Mutating a minibinder against an Isoptericola lasso peptide biosynthesis B2 protein

The starting design is a 77-residue minibinder with four helices: SEEEEEKEIKKKLKALSKEIIKNYKKGIPPTPKQMKLFFKYLNEASELDEEVLEILEKMIEVLGKALQKEIYPMFFQ

Its target is the lasso peptide biosynthesis B2 protein from Isoptericola, or possibly one domain of it: MSGADVARRAARRLGRVPVALGAAGRVLAAEALLRTTRLPTMARLMGTPLASRDDAASAVAGPLDLSDAEARRMRAVGRVLRLSPFGSTCLRRALCAGHALRRRGPRLVVGVAKRDGVVSAHAWLVVDGVNLDPDGSVEFLPLSLGEGSVTA

A model of the two together, with the target as the first chain:
């Protein structure tokens, strides 16, 4: 094994540390917000405000080109959540992924479905009209969640 | 009739949701019994029509911290 091979491996590991720390920060921020505030506010503060029903309904599956940096942040979020004591739930994944992509203008969608007589919810992202979870969201009816006007 | 039963379930769901929201705005969180009854009526409603969806939308928007304990774990997977 050459010294150049060792150096390349070390550089790759060093590049992962800041991205992993960023992902851990996102997971902790999402958890703090989940415990202290309401969904419309936490979505806005994470940089992924709630989608309108029309935006959610018109979103399609399709290509969304992510930069290398964006893809690295998304993978790191996934890894940190899987190791997290808080769990890797759909709402946590969507909030953290949305913050990681916040410069792309993501919108958080919450939908509901009834299966075997039980209502459940799912959360996913829409970016540039693209549904980022088309297979997981297919049975869910998007909700129209406002800007918090009900609470005023 | 089946139509009358559905109308009654939605009436109970709407009334309960209004009571929960009203009390929450006064600083009174929903009780575990109220949340259990809310989900019972929600599940008994035959469809997620516009009226039911509006009730859910209001509940989710208003009940952040209470939802974390009673709704988010059971509601979001």
């Amino acid at each position: 094994m050459s010294g150049a091979d060792v150096a390349r491996r070390a550089a790759r590991r060093l590049g992962r540390v800041p991205v992993a720390l960023g992902a851990a920060g996102r997971v902790l921020a999402a958890e703090a917000l989940l415990r202290t505030t309401r969904l419309p506010t936490m979505a806005r503060l994470m940089g992924t405000p709630l989608a309108s029903r029309d935006d959610a309904a018109s979103a399609v599956a399709g290509p969304l080109d992510l930069s290398d940096a964006e893809a690295r942040r998304m993978r790191a979020v996934g890894r940190v959540l899987r190791l997290s004591p808080f769990g890797s739930t759909c709402l946590r994944r969507a909030l953290c992924a949305g913050h990681a992509l916040r410069r792309r203008g993501p919108r958080l969608v919450v939908g509901v479905a009834k299966r075997d007589g039980v209502v459940s919810a799912h959360a996913w992202l829409v970016v540039d009209g693209v549904n980022l979870d088309p297979d997981g969201s297919v049975e869910f009816l998007p909700l129209s969640l406002g800007e918090g006007s009900v609470t005023a | 009739s089946e139509e009358e039963e559905e109308k009654e379930i939605k009436k109970k769901l709407k009334a309960l949701s209004k009571e929960i929201i009203k009390n929450y705005k006064k600083g009174i969180p929903p009780t575990p019994k109220q949340m259990k009854l809310f989900f019972k009526y929600l599940n008994e409603a035959s469809e997620l029509d516009e009226e039911v969806l509006e009730i859910l939308e209001k509940m989710i928007e208003v009940l952040g911290k209470a939802l974390q304990k009673e709704i988010y774990p059971m509601f979001f997977q």

All structures and binding effects described here are computed, and none has been measured.

The binder's second helix and the following loop hydrogen-bond through their backbone to target Lys114. Helix 3 lies along the target's C-terminal tail, from Leu143 to Val150. Binder Tyr72, Phe75 and Phe76 cover a largely nonpolar surface that includes target Leu34, Leu91, Val110 and Ala121. This is the first working design, and every mutation is in the binder.

1. E44P+E57I+V62W greatly weakens predicted binding to the target. The variant has no reliable pose, so only the old contacts offer clues. Binder Glu57 forms a salt bridge with target Arg53 and a hydrogen bond to the Ser144 backbone, and an isoleucine side chain can make neither. Tryptophan may be too bulky where binder Val62 meets target Val150, and proline may distort helix 2. The starting design stays.

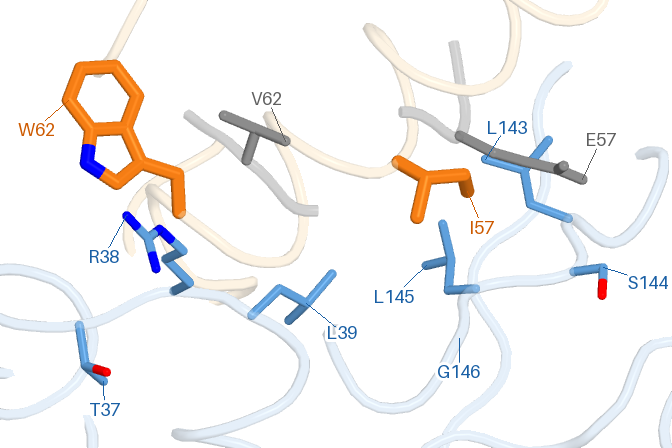
E57I and V62W, laid onto the earlier pose near target Arg38 and Leu143 to Gly146, with old side chains gray, new ones orange and target residues blue. Here and below, any dashes link polar atoms that lie close in one sampled model; the text counts only contacts that most of the models share.

2. When L63M+K65P+F76Q is introduced, the modelled complex is tighter. Binder Phe75 takes over the nonpolar site that Phe76 occupied, including target Cys90 and Leu91. Gln76 makes backbone hydrogen bonds with target Cys90 and Ala121, bonds to Ser120 and rests against Phe140, while binder Met74 replaces Phe75 as a backbone partner of Ala121. Pro65 meets target Arg35 and Thr36, and Met63 only grazes Arg38. The rearranged binder C-terminus plausibly helps, though no mutation is isolated. This becomes the working design.

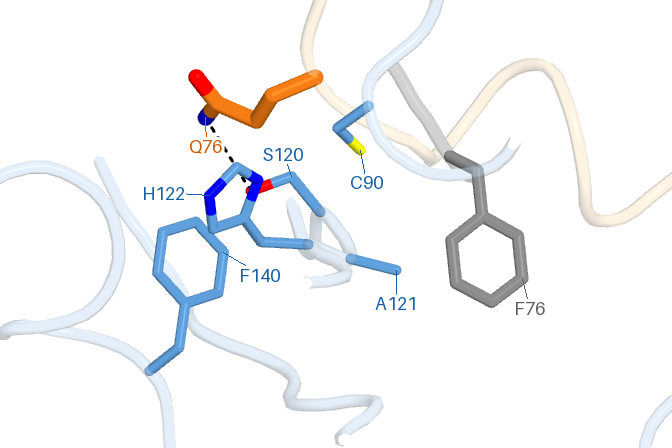
F76Q among target Cys90, Ser120, Ala121 and Phe140, with the old binder laid onto the new pose.

3. With E57M+I60L+F75Q, the binder is predicted to hold the target more loosely. Met57 still touches target Leu143 and Leu145 but gives up the salt bridge to Arg53, and Leu60 loses the packing of Ile60 against target Leu145. Gln75 engages only target His122, where phenylalanine filled a broad site, and the pose shifts. New contacts elsewhere apparently do not repay the lost charge pairing and burial. The variant is dropped.

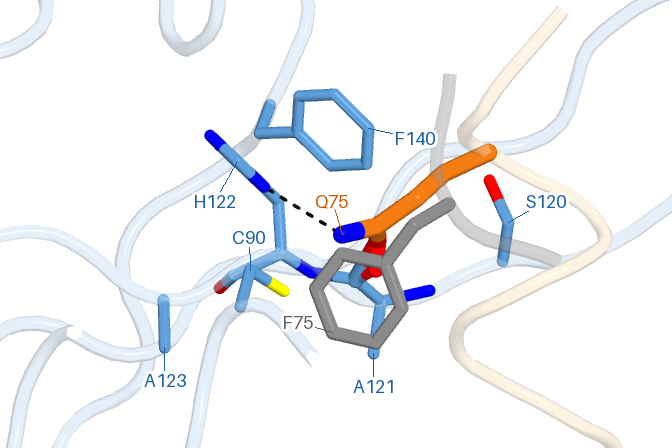
F75Q near target Cys90, Ala121 and His122, with the old binder laid onto the new pose.

4. E50D+E57L+F75L yields a binder expected to grip the target far less firmly than the working design. No dependable pose emerges. Binder Glu50 only brushes target Arg53, so the likelier causes are the removal of the Glu57 carboxylate and of the Phe75 ring, whose flat surface leucine cannot reproduce. None of the three is kept.

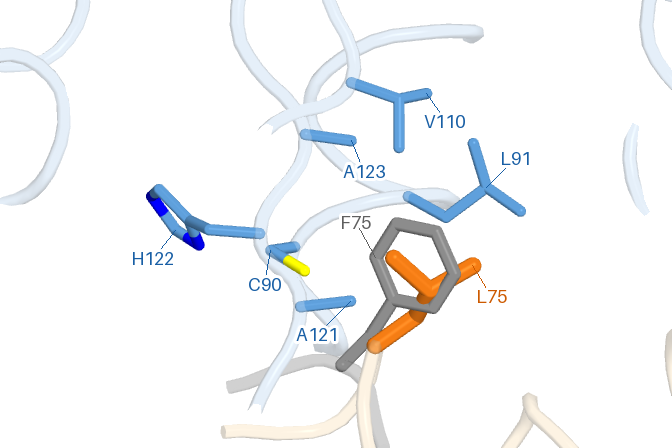
F75L among target Cys90, Leu91, Val110 and Ala121 to Ala123.

5. N43I+M63Q sharply weakens computed binding. Ile43 keeps the backbone hydrogen bond to target Lys114 and touches Gly117, but loses the bond that asparagine makes to the Val119 backbone. Gln63 puts a polar amide within marginal reach of target Leu34, Leu39 and Met42, and binder Pro65 comes off target Arg35. Either the missing hydrogen bond or the poorly matched amide could be responsible. The working design stands.

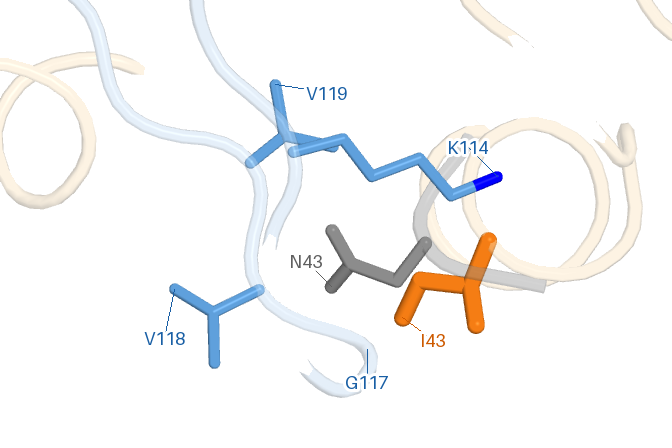
N43I beside target Lys114, Gly117, Val118 and Val119.

6. When L48V+P65N is introduced, the predicted complex is much weaker. Binder Leu48 spans target Val112, Ala113 and Lys114, whereas the shorter valine reaches only Lys114. Asn65 gains a hydrogen bond to the backbone of target Thr36, but binder Gln76 loses its backbone bonds with target Cys90 and Ala121 and its contact with Phe140. These losses seem to outweigh the new bond, and both mutations are discarded.

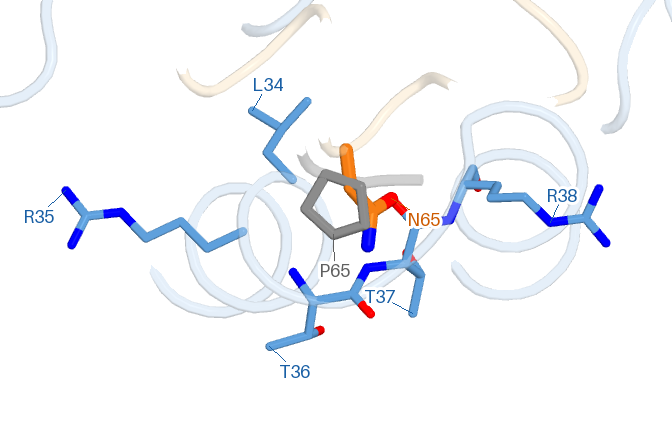
P65N beside target Leu34 to Arg38.

7. With S46E+I71F, the binder is modelled to bind more tightly. The contacts do not explain why: loop position 46 only skims target Lys114 before and after, and position 71 in helix 4 has no persistent partner in either design. Glutamate may attract the lysine from a distance, or phenylalanine may improve packing around its helix. Both mutations enter the working design.

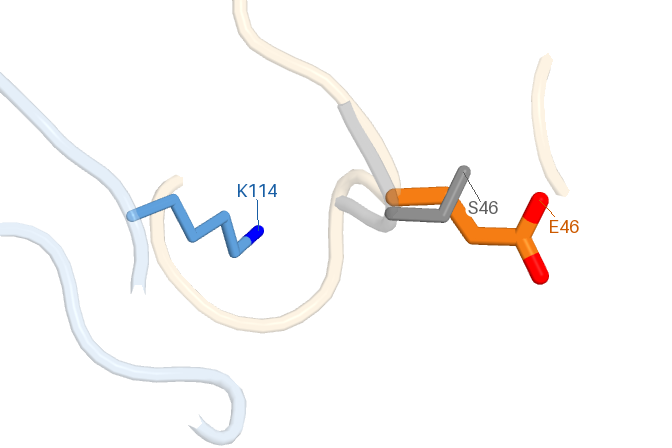
S46E near target Lys114.

8. P32L+P65K yields a binder predicted to grip the target more firmly than the working design. Position 32 stays off the interface, and the restored Lys65 merely grazes target Thr36, where proline lay against Arg35 to Thr37. Binder Ile21, Tyr24 and Lys25 now close around target Val150, while binder Glu61 lets go of target Leu145 and Gly146. Removing prolines from helices 2 and 4 may let the bundle settle with helix 1 nearer the tail. Both mutations carry forward.

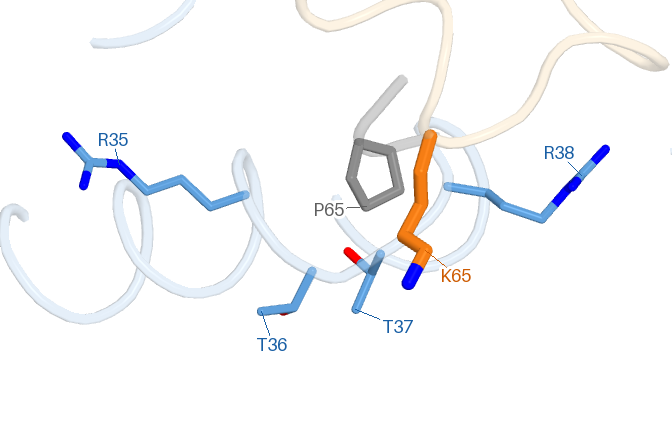
P65K beside target Arg35, Thr36, Thr37 and Arg38.

9. I21T+E54K leaves predicted binding about unchanged. Thr21 loses the isoleucine's contact with target Val150, as does binder Lys25, and binder Glu61 loses hydrogen bonds to the backbone of target Gly148 and Ser149. Position 54 has no lasting contact with either charge. Some contacts at the end of the tail therefore appear dispensable. The working design is retained.

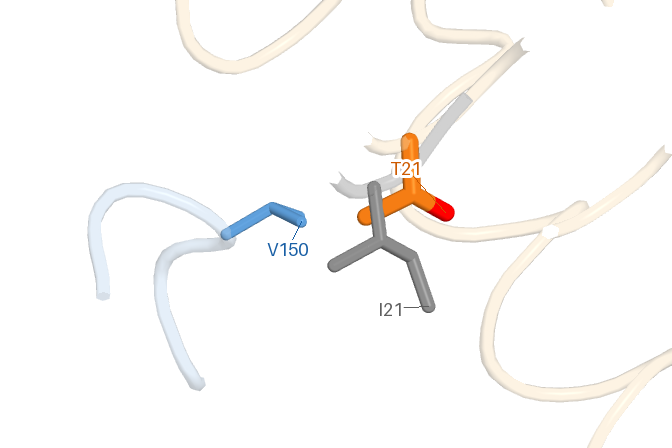
I21T near target Val150.

10. When E46K+E70L is introduced, the computed complex is far weaker. Position 46 still only brushes target Lys114, and position 70 remains out of contact. Elsewhere, binder Ile21 and Lys25 leave target Val150, and binder Leu56 leaves target Leu143. Repulsion between the new lysine and Lys114 is a reasonable inference, but the direct contacts explain little. Neither mutation is adopted.

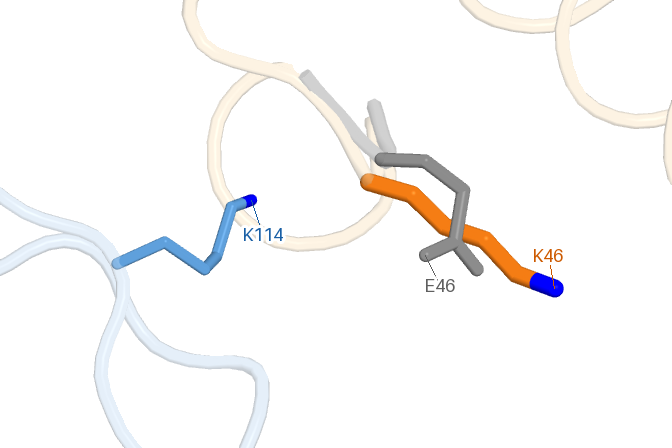
E46K near target Lys114.

11. With N43S+M74S, the binder is expected to bind much more loosely. It cannot be placed on the target with confidence. In the working design, Asn43 hydrogen-bonds to the backbone of target Val119, while Met74 lies over Val119 and Ser120 of the same strand. Serine is probably too short to replace either the amide's reach or the methionine's packing. The variant is set aside.

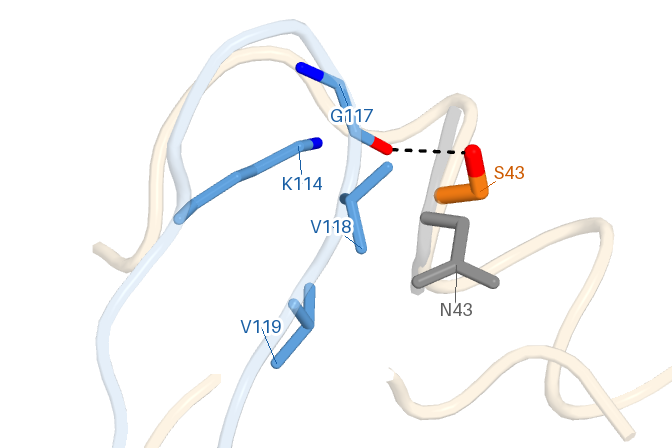
N43S beside target Lys114 and Gly117 to Val119.

12. K65G+F75N yields a binder with a less firm predicted grip than the working design. Asn75 makes no stable contact, abandoning the site that Phe75 fills between target Cys90, Leu91, Val110 and Ala121 to Ala123. Gly65 makes only glancing contacts and may loosen helix 4. The pose shifts, and helix 1 leaves target Val150. As in variants 3 and 4, losing the aromatic ring is a likely contributor. The working design is unchanged.

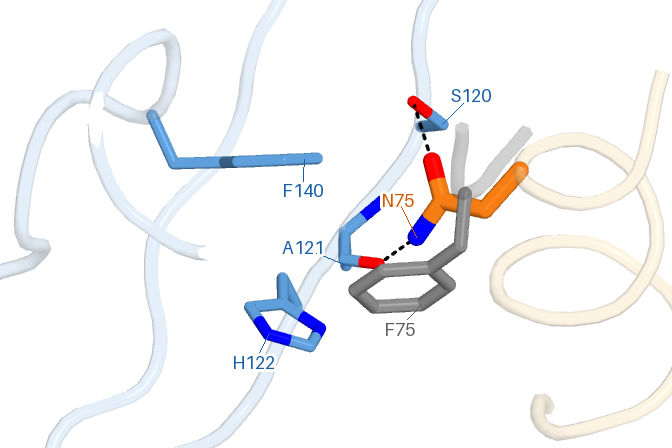
F75N near target Ser120, Ala121, His122 and Phe140, with the old binder laid onto the new pose.

13. Y24K+E46S weakens modelled binding. Binder Tyr24 rests on target Val150 and Thr151, whereas lysine holds neither, and binder Ile21, Lys25 and Lys58 also lose Val150. Ser46 stays at the edge of target Lys114 but lacks the negative charge. The tyrosine may organize this patch, although the lost charge could matter as much. Both mutations are dropped.

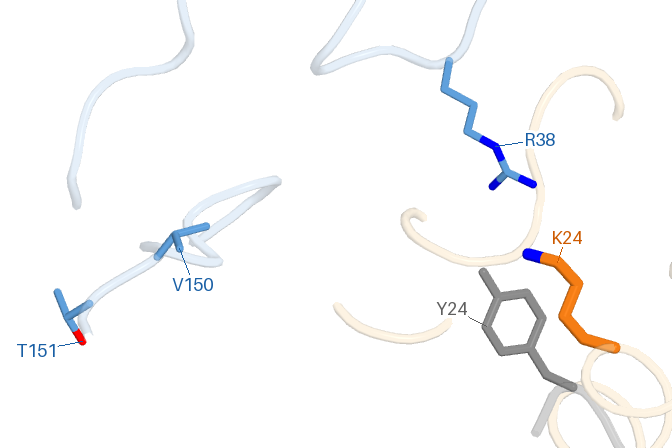
Y24K near target Arg38, Val150 and Thr151.

14. When A45K+G64Y is introduced, the complex is predicted to be much weaker. Lys45 preserves the backbone hydrogen bond to target Lys114. Tyr64 adds packing against target Arg38, Leu39 and Pro40 and bonds to the Gly146 backbone, where glycine hardly made contact. However, binder Leu48 slips from target Val112 and Lys114 toward Val119. The large ring may disturb the fit, or the added positive charge may be unwelcome near Lys114. The variant is not kept.

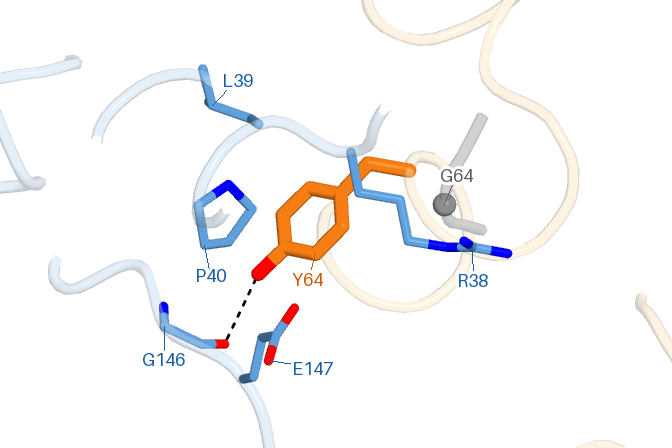
G64Y among target Arg38, Leu39, Pro40 and Gly146.

15. With E46K+I60Y+Q68I, computed binding is far looser. Tyr60 keeps target Leu145 and adds Leu39 and Leu143, but helix 1 of the binder detaches from target Val150. Ile68 loses the glutamine's hydrogen bond to the target Leu34 backbone, along with its packing against Leu34 and Arg35. Lys46 recurs from variant 10, so repulsion, crowding and the missing bond are all candidates. The working design stays.

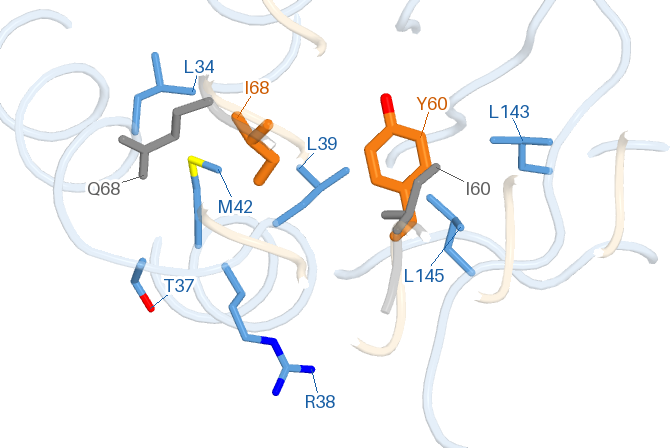
I60Y and Q68I near target Leu34, Leu39, Met42, Leu143 and Leu145.

16. L42S+Q77F yields a binder modelled to grip far less firmly than the working design. Ser42 loses the leucine's packing against target Val119 and its backbone hydrogen bond to Lys114. Phe77 settles on target Cys90, Ala121 and His122, where glutamine made only fleeting contact nearby, but binder Phe75 already serves that surface. Binder Leu56 also loses target Val112 and Leu143. The extra ring and a new salt bridge from binder Glu50 to target Arg53 apparently cannot compensate, and the variant is discarded.

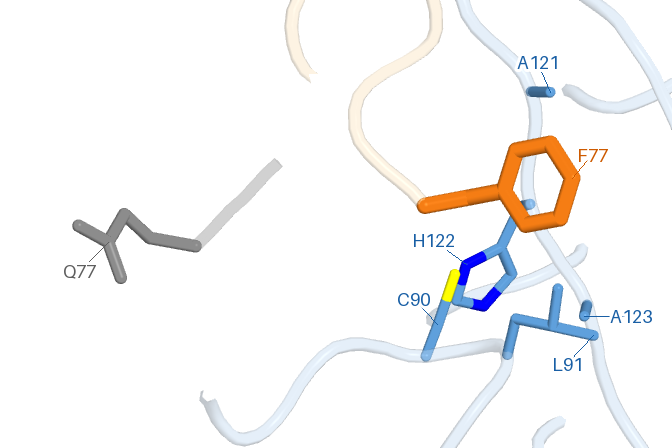
Q77F near target Cys90, Ala121 and His122, with the old binder laid onto the new pose.

The best design overall is variant 8, which carries P32L+S46E+L63M+I71F+F76Q, with position 65 back at its original lysine. It is predicted to bind far better than the starting design, and its interface is modelled with confidence.

Final sequence: SEEEEEKEIKKKLKALSKEIIKNYKKGIPPTLKQMKLFFKYLNEAEELDEEVLEILEKMIEVMGKALQKEFYPMFQQ

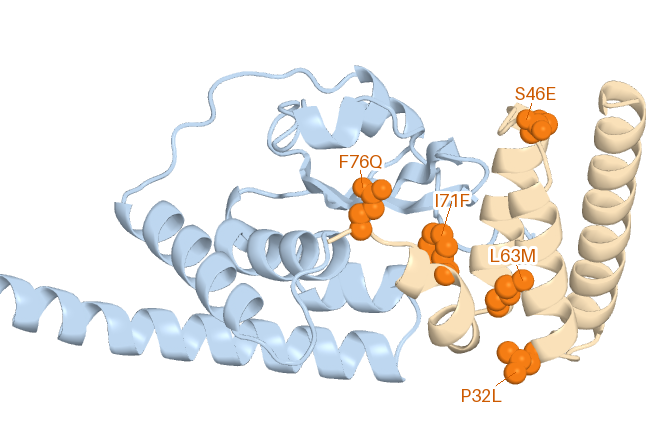
The whole final complex, with the target pale blue, the binder pale orange and side chains that differ from the start as orange spheres.

The predictions favor a binder that holds three regions of this target, although mutations always come in groups, so individual roles remain inferences. At the nonpolar surface around target Leu91, Val110 and Ala121, they favor an aromatic residue at binder position 75, flanked by Met74 and Gln76 pairing with the target backbone. Binder Tyr72 adds packing, as does Phe71 in the final model, and Gln68 supplies a hydrogen bond to target Leu34.

Around target Lys114 and Val119, they favor full-sized leucines at binder positions 42 and 48, an asparagine amide at 43 and probably a negative charge at 46. Along the target's tail, they favor binder Glu57, which bridges target Arg53 and Ser144, together with aliphatic side chains at 56, 60 and 62, the hydrogen-bonding Glu61, and Tyr24 against target Val150.

The predictions disfavor variants that remove binder Phe75 or Glu57, shorten the side chains at 42, 43, 48 or 74, or put lysine at 45 or 46. Large rings at 60, 62, 64 or 77 also accompany much weaker predicted binding, even where they add contacts of their own.